Target, the septum site-determining protein MinC from Pseudomonadota: AASGGLMLKAPLRSGKAIVHPDGDVIVLGSVASGSEIIAAGSIHVYGTLRGRASAGALGNRGARIFCRKNEAELLAVDGWYVTAEEMEGVSRGKPVQAFLDGDALRVSTLS

Starting nanobody: QVQLVESGGGSVQAGGSLRLSCAASGYISDAKIVGWFRQAPGKEREGVAALFNTYDVTYYADSVKGRFTVSLDNAKNTVYLQMNSLKPEDTALYYCAAWGYPTPGSLGRKIPDYWGQGTQVTVSA

Computed backbone of the complex, before any changes:
């Protein structure tokens, strides 16, 4: 449900941060390089994700990050992370979800 | 490496107050998130209160809003949890925790996190 979520109806611009300790963050737009999203819940980016995104920041291992085009500098769930370097040639540029599978962050392409 | 040591736990009657302290051996002032978690027997660990240090944002669980206050004393490298109007359901092992920033080359690709051993809080009816 979206009742506890924070919805940004505009792009998140460079140098800006969203810190939402009470639930999910939804961005209807792109997230610029040098920006950051930290959420206690899941993060949904309906656009290109270029900055850093950290879901499940207070221990919610079930949180996920979704974006339409993955150009992220860093993706993290509950403190487990992958960097742009690790995503090069594999998931970069694609629609993806990121989630914990045991003690590893997986980044999978969305159909 | 950072070590966190909690103190201030104990037994108190419902309606009472306790102040927990969490002393750090270093790096707490550079932590991105610092806060308090608790775990009652047979239950999952839950977040109680946290400071998102560099963003001037504070989190409180709904069950403790208005009763608990988290604060940080950078000079003493210590995080506090002031607990007022305590209830029996606040009985739990309380942990201090801190998260840093990603470090290059970390095995397992985990943002470093540090946890104390916990301090017991028991609230009798």
């Amino acid at each position: 449900a979206a009742s506890g979520g924070l919805m940004l109806k505009a792009p998140l611009r460079s140098g800006k941060a969203i810190v939402h300790p009470d639930g999910d963050v939804i961005v209807l737009g792109s997230v610029a390089s040098g920006s950051e999203i930290i959420a206690a819940g899941s993060i949904h980016v309906y656009g290109t994700l270029r900055g850093r995104a950290s879901a499940g920041a207070l221990g919610n291992r079930g949180a996920r990050i979704f974006c339409r085009k993955n150009e992220a500098e860093l993706l993290a769930v509950d403190g487990w992370y992958v960097t742009a370097e690790e995503m090069e040639g594999v998931s970069r540029g694609k629609p993806v979800q990121a989630f914990l599978d045991g003690d590893a962050l997986r980044v999978s392409t969305l159909s | 490496q950072v070590q966190l040591v909690e103190s201030g736990g104990g037994s108190v009657q419902a309606g009472g107050s306790l102040r927990l302290s969490c002393a750090a051996s270093g790096y707490i002032s550079d932590a991105k998130i610092v806060g308090w978690f608790r775990q009652a027997p047979g239950k999952e660990r839950e977040g109680v209160a946290a400071l998102f240090n560099t963003y001037d944002v504070t989190y409180y669980a709904d069950s403790v809003k208005g009763r608990f206050t988290v604060s940080l004393d950078n000079a003493k490298n210590t995080v506090y949890l002031q607990m007022n109007s305590l209830k029996p359901e606040d009985t739990a092992l309380y942990y201090c925790a801190a998260w840093g920033y990603p470090t290059p080359g970390s095995l397992g690709r985990k943002i470093p996190d540090y946890w104390g051993q916990g301090t017991q809080v028991t609230v009798s009816a």

The site is mostly strands and loops. The binder's CDR2 covers a hydrophobic patch of target Ala17, Val19, Pro21, Ile38 and Leu58, beside Glu36. CDR3 pairs with the backbone of target Gly79 and Tyr81 and reaches Glu86. Numbering is sequential along each chain, not an antibody scheme.

Every structure and every effect on binding here is computed, not measured. Each step edits the incumbent, the best design so far, and edits carry forward only when they improve on it.

## Step 1: I33G, G108S

With I33G and G108S, predicted affinity falls sharply. Binder Ile33 only grazes target Ala57 and Leu58, as binder Gly108 does target Trp80. The variant has no reliable pose, and such light contacts do not explain the loss.

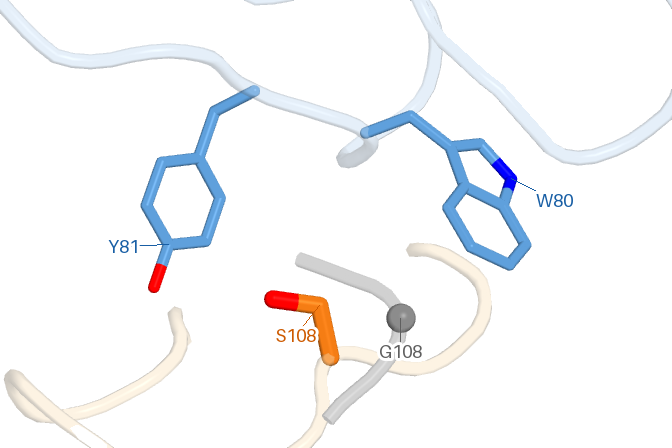
G108S overlaid on the incumbent's pose, with the old residue gray, the new one orange, and target Trp80 and Tyr81 blue. The close-ups each come from a single predicted structure, whose polar contacts are dashed; a bond that most other predictions lack is treated as absent in the text.

## Step 2: T58L, I111A

T58L with I111A makes predicted affinity fall. In the incumbent, Thr58 brushes target Pro21, while binder Ile111 rests against target Gly79 and Tyr81. The new pose is uncertain, and neither edit can be singled out.

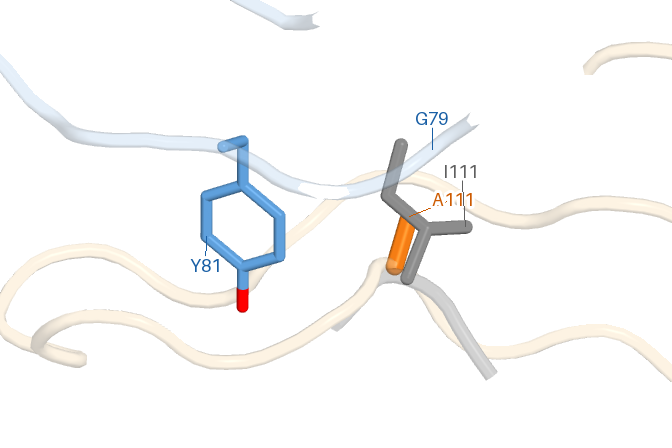
I111A beside target Gly79 and Tyr81.

## Step 3: Y55L, Y59I

After Y55L and Y59I, predicted affinity falls steeply. Binder Tyr55 covers target Ala17, Val19 and Ile38 and hydrogen-bonds to Glu36; binder Tyr59 lies on target Pro21 and Leu58. The variant cannot be placed confidently, perhaps because smaller aliphatic side chains supply neither broad rings nor a hydroxyl.

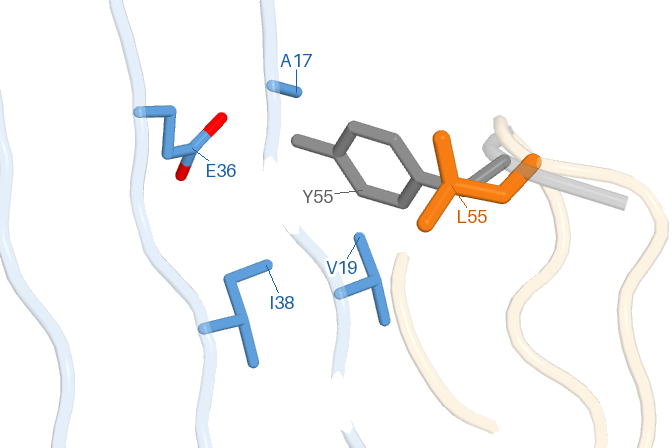
Y55L on the incumbent's pose, with target Ala17, Val19, Glu36 and Ile38.

## Step 4: Y55T, G108Y

Y55T and G108Y bring a large fall in predicted affinity, with no dependable pose. Threonine has a hydroxyl but is probably too short to span the patch and reach target Glu36. Tyrosine in place of glycine may also strain CDR3.

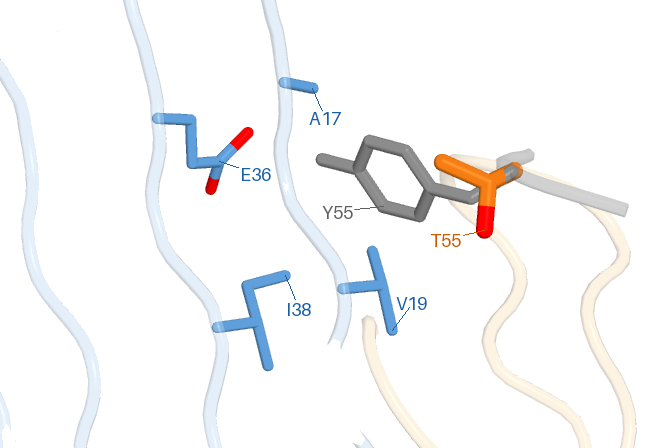
Y55T facing target Ala17, Val19, Glu36 and Ile38.

## Step 5: Y55F, K110Y

With Y55F and K110Y, predicted affinity falls far and the pose is unresolved. Phenylalanine keeps the ring but cannot hydrogen-bond to target Glu36. That may matter, though replacing binder Lys110, which lies along target Gly79 and Trp80, could also be responsible.

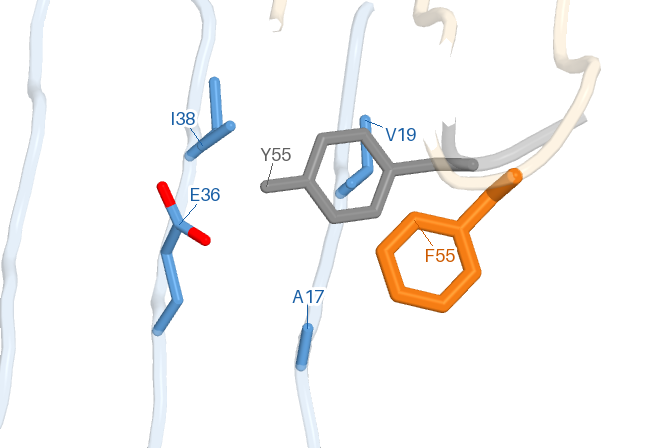
Y55F near target Ala17, Val19, Glu36 and Ile38.

## Step 6: T58Y, Y59S

T58Y and Y59S leave predicted affinity about level, so the incumbent stays. Binder Tyr58 only skims target Pro21, as threonine does. Binder Ser59 keeps target Pro21 but loses Leu58. The pose shifts, and binder Thr103 loses its hydrogen bond to target Tyr81. In this pairing, the ring at 59 appears dispensable.

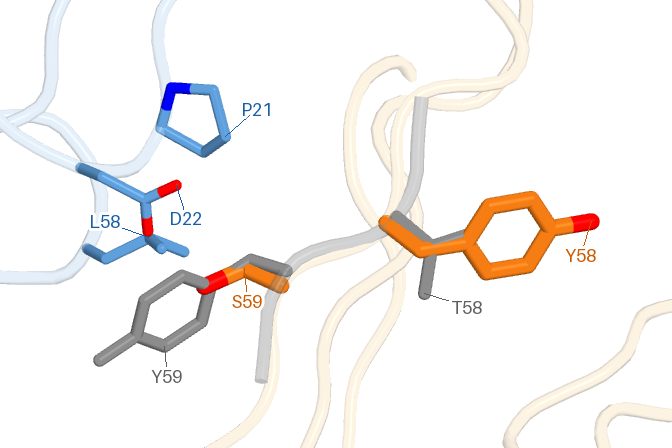
Y59S and T58Y with target Pro21, Asp22 and Leu58.

## Step 7: Y55N, T103F, R109L

Under Y55N, T103F and R109L, predicted affinity falls heavily. The edits remove the binder's Tyr55 ring and Arg109's salt bridge to target Glu86, and add bulk where binder Thr103 bonds to target Tyr81. No trustworthy pose emerges, and any of the three could contribute.

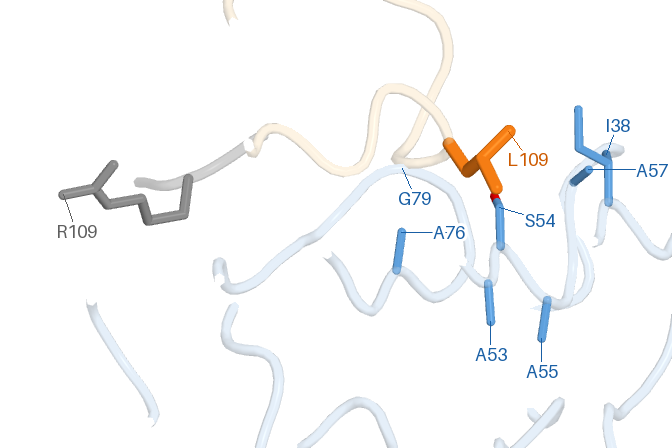
R109L on the incumbent's pose, with target residues including Ile38, Ser54, Ala76 and Gly79.

## Step 8: V57D, Y59T, T103A

V57D, Y59T and T103A go in together, and predicted affinity falls. Binder Val57 sits on target Val19 and Pro21, a nonpolar surface where burying a charge should be costly. With two other contacting residues changed and the pose uncertain, that remains an inference.

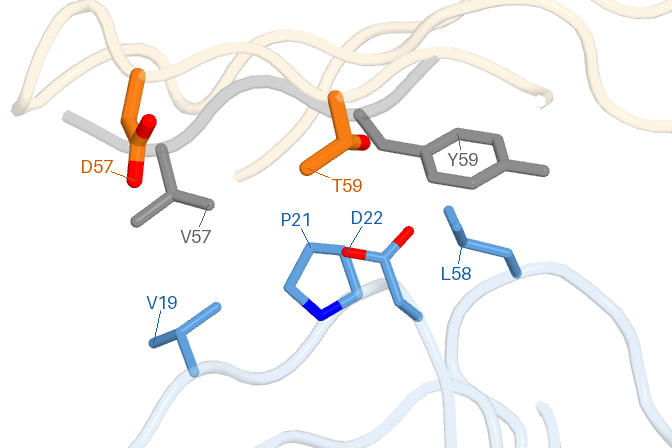
Y59T and V57D on the incumbent's pose, with target Val19, Pro21, Asp22 and Leu58.

## Step 9: P102W, K110Y

P102W and K110Y produce a fall in predicted affinity and no settled pose. Binder Pro102 fits against target Leu74 and Tyr81, and binder Lys110 against target Gly79 and Trp80. Two bulky aromatics may crowd this surface, and losing proline may loosen the loop.

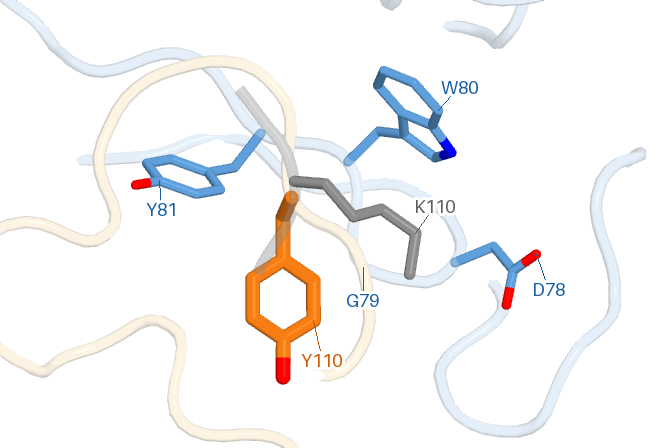
K110Y alongside target Asp78, Gly79, Trp80 and Tyr81.

## Step 10: F52I, I111Q

With F52I and I111Q, predicted affinity falls. Binder Phe52 spans target Val19, Pro21, Ile38 and Leu58, probably more than isoleucine can cover. Glutamine also puts a polar group where binder Ile111 meets target Tyr81. The variant's placement is unclear.

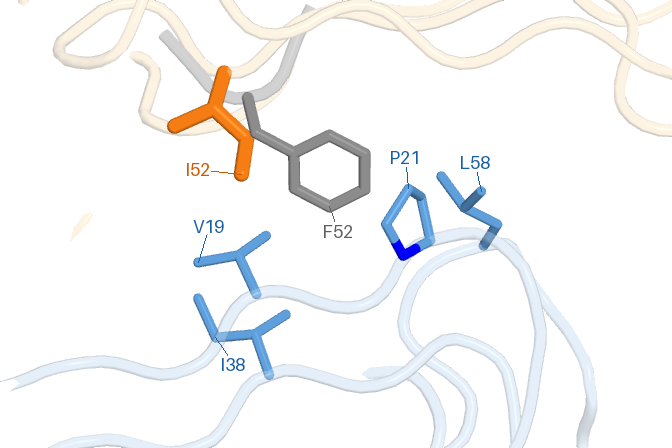
F52I on the incumbent's pose, among target Val19, Pro21, Ile38 and Leu58.

## Step 11: F52N, I111V

Following F52N and I111V, predicted affinity falls, again without a reliable pose. Valine is a conservative replacement, so the likelier cause is polar asparagine facing the target's hydrophobic patch.

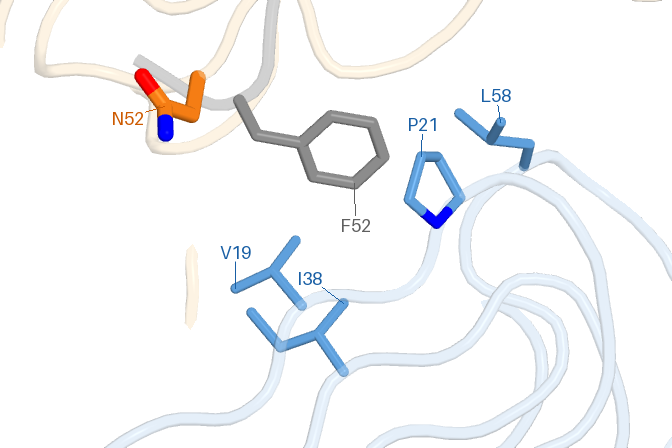
F52N on the incumbent's pose, among target Val19, Pro21, Ile38 and Leu58.

## Step 12: T54R, I111A

With T54R and I111A, predicted affinity rises, and both enter the incumbent. Binder Ala111 gives up isoleucine's packing but keeps the backbone hydrogen bond with target Gly79, while binder Lys32 gains a bond to target Ser54. Binder position 54 has no stable contact before or after. I111A also appears in step 2, so the partner edit seems to matter, for reasons the contacts leave open.

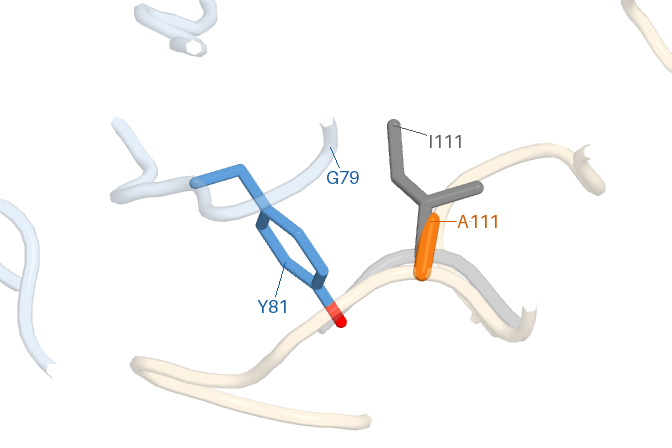
I111A next to target Gly79 and Tyr81.

## Step 13: R109H, K110R

R109H plus K110R makes predicted affinity fall. Binder His109 keeps the backbone pairing with target Tyr81 but loses arginine's packing there. Binder Arg110 stays on target Trp80 and bonds to the backbone of Asp78, while binder Lys32 loses target Ser54. The new bond apparently does not offset the losses.

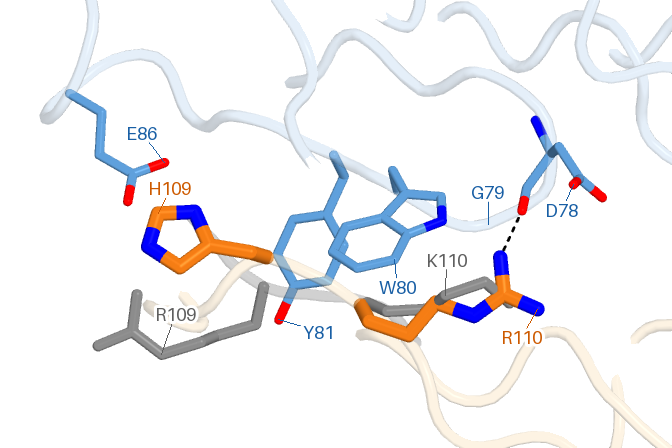
K110R and R109H with target Asp78, Trp80, Tyr81 and Glu86.

## Step 14: W99L, S106D, R109H

After W99L, S106D and R109H, predicted affinity rises, and all three carry forward. Here binder His109 retains both packing and backbone pairing with target Tyr81 and hydrogen-bonds to Glu86. Binder positions 99 and 106 make little or no contact either way. Binder Ile33 gains target Leu58 and binder Lys110 gains target Gly79, though binder Pro102 loses packing. Histidine's fit seems to depend on the surrounding loop.

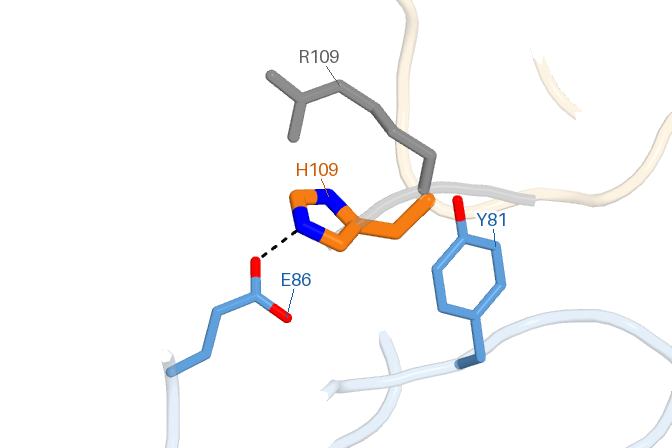
R109H with target Tyr81 and Glu86.

## Step 15: G100R, K110R

With G100R and K110R, predicted affinity falls sharply. Binder Arg110 trades packing on target Gly79 for a backbone contact with Asp78, and binder position 100 stays unengaged. Binder Tyr101 and Pro102 even gain packing, so contacts explain this poorly; the loop may need glycine's flexibility.

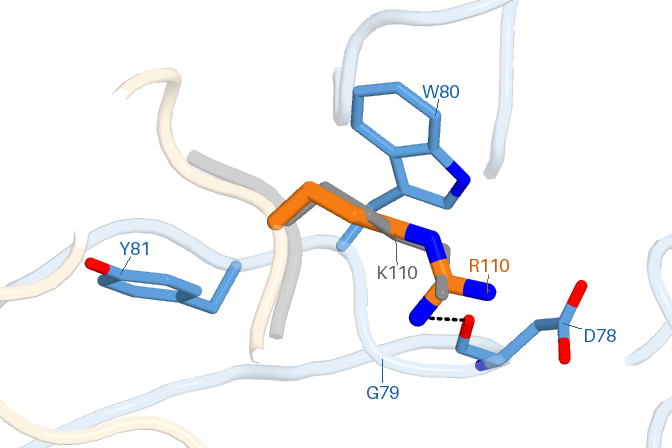
K110R beside target Asp78, Gly79, Trp80 and Tyr81.

## Step 16: A31N, Y101I

A31N and Y101I give a rise in predicted affinity and a new incumbent. Binder Ile101 settles on target Ile38, whereas tyrosine has no lasting contact. Binder Leu99 gains target Leu58, and binder Pro102 gains target Leu74 and Ala76. Position 31 in CDR1 remains unengaged, so better hydrophobic packing is the plausible, though not isolated, cause.

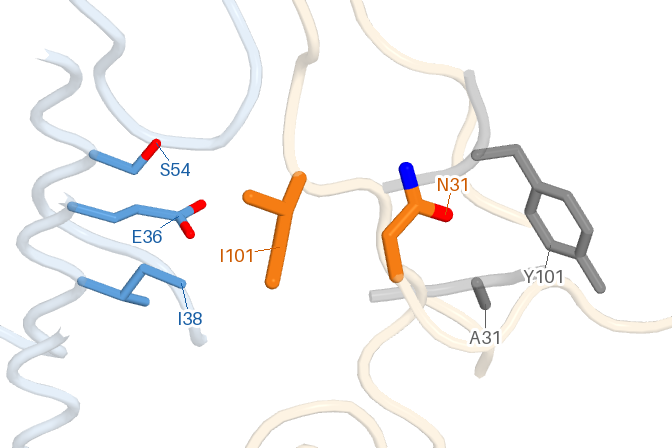
Y101I and A31N with target Glu36, Ile38 and Ser54, the old binder overlaid on the new pose.

## Step 17: P102S, G108L, K110L

Under P102S, G108L and K110L, predicted affinity falls steeply, and no clear pose remains. In the incumbent, Pro102 nestles among target Leu74, Ala76, Gly79 and Tyr81; binder Gly108 bonds through its backbone to target Tyr81; and binder Lys110 lines target Gly79 and Trp80. Changing all three likely disturbs both packing and loop shape.

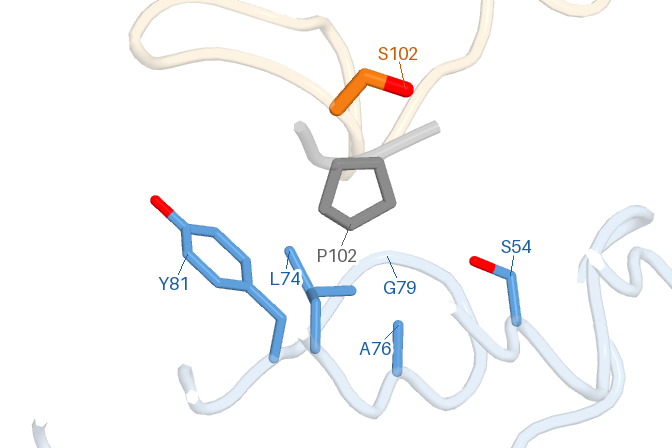
P102S on the incumbent's pose, with target Leu74, Ala76, Gly79 and Tyr81.

## Step 18: L99G, L107A

L99G and L107A lead to a large fall in predicted affinity. Binder Gly99 loses leucine's contact with target Leu58, while binder position 107 grazes target Tyr81 either way. Lost packing and a floppier CDR3 base may both contribute.

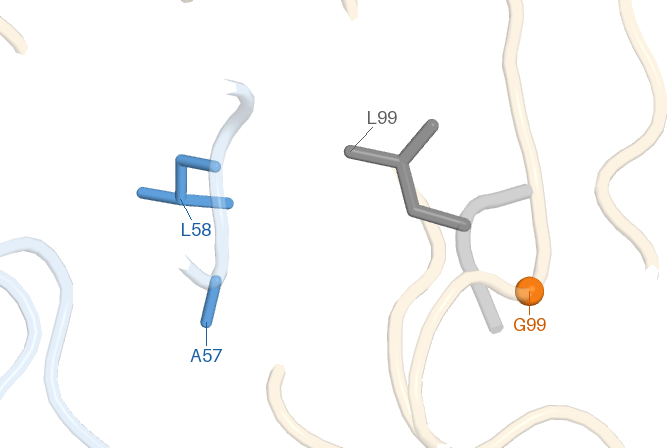
L99G opposite target Ala57 and Leu58.

## Step 19: K32Y, L107T

With K32Y and L107T, predicted affinity rises, and both are kept. Binder position 32 has no persistent contact with either side chain, and Thr107 only brushes target Tyr81, as leucine does. Binder Leu99 even loses its packing on target Leu58, so the contacts do not account for the gain.

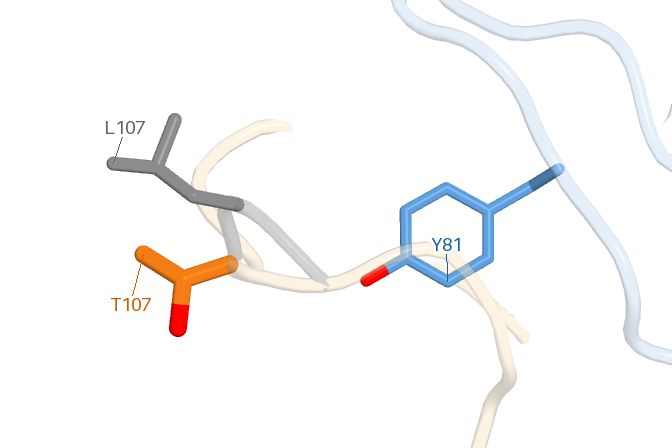
L107T near target Tyr81.

## The resulting design

The step 19 design is the best overall, with predicted affinity far above the start. It carries A31N, K32Y, T54R, W99L, Y101I, S106D, L107T, R109H and I111A.

Final sequence: QVQLVESGGGSVQAGGSLRLSCAASGYISDNYIVGWFRQAPGKEREGVAALFNRYDVTYYADSVKGRFTVSLDNAKNTVYLQMNSLKPEDTALYYCAALGIPTPGDTGHKAPDYWGQGTQVTVSA

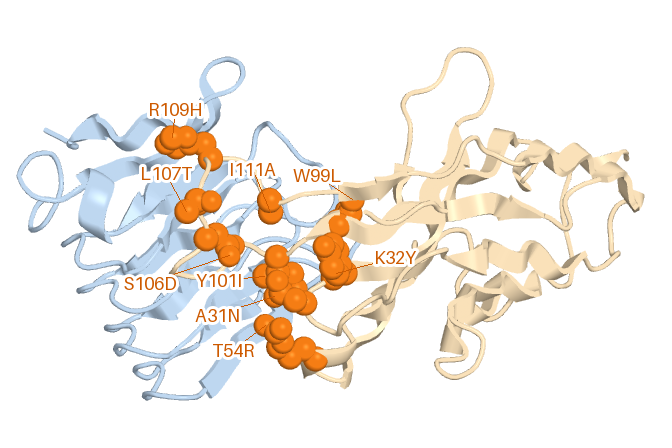
The final complex, with MinC pale blue, the nanobody pale orange and side chains that differ from the start as orange spheres.

The predictions favor a binder that covers target Val19, Pro21, Ile38 and Leu58 with nonpolar side chains: aromatic Phe52 and Tyr55, and aliphatic Val57 and Ile101. Tyr55 also supplies a hydrogen bond to target Glu36. Binder position 59 appears more tolerant.

They also favor a CDR3 that pairs its backbone with target Tyr81 and Gly79 through binder positions 109 and 111. Alanine can suffice at 111, while 109 suits a polar side chain that reaches target Glu86. The binder's compact Pro102 fits against target Leu74 and Ala76, and its long Lys110 lies along target Trp80.

Because the edits come in groups, the cautions are inferences. The predictions disfavor replacing binder Phe52, Tyr55, Pro102 or Lys110, placing a charge on the hydrophobic patch, and adding or removing glycines in CDR3.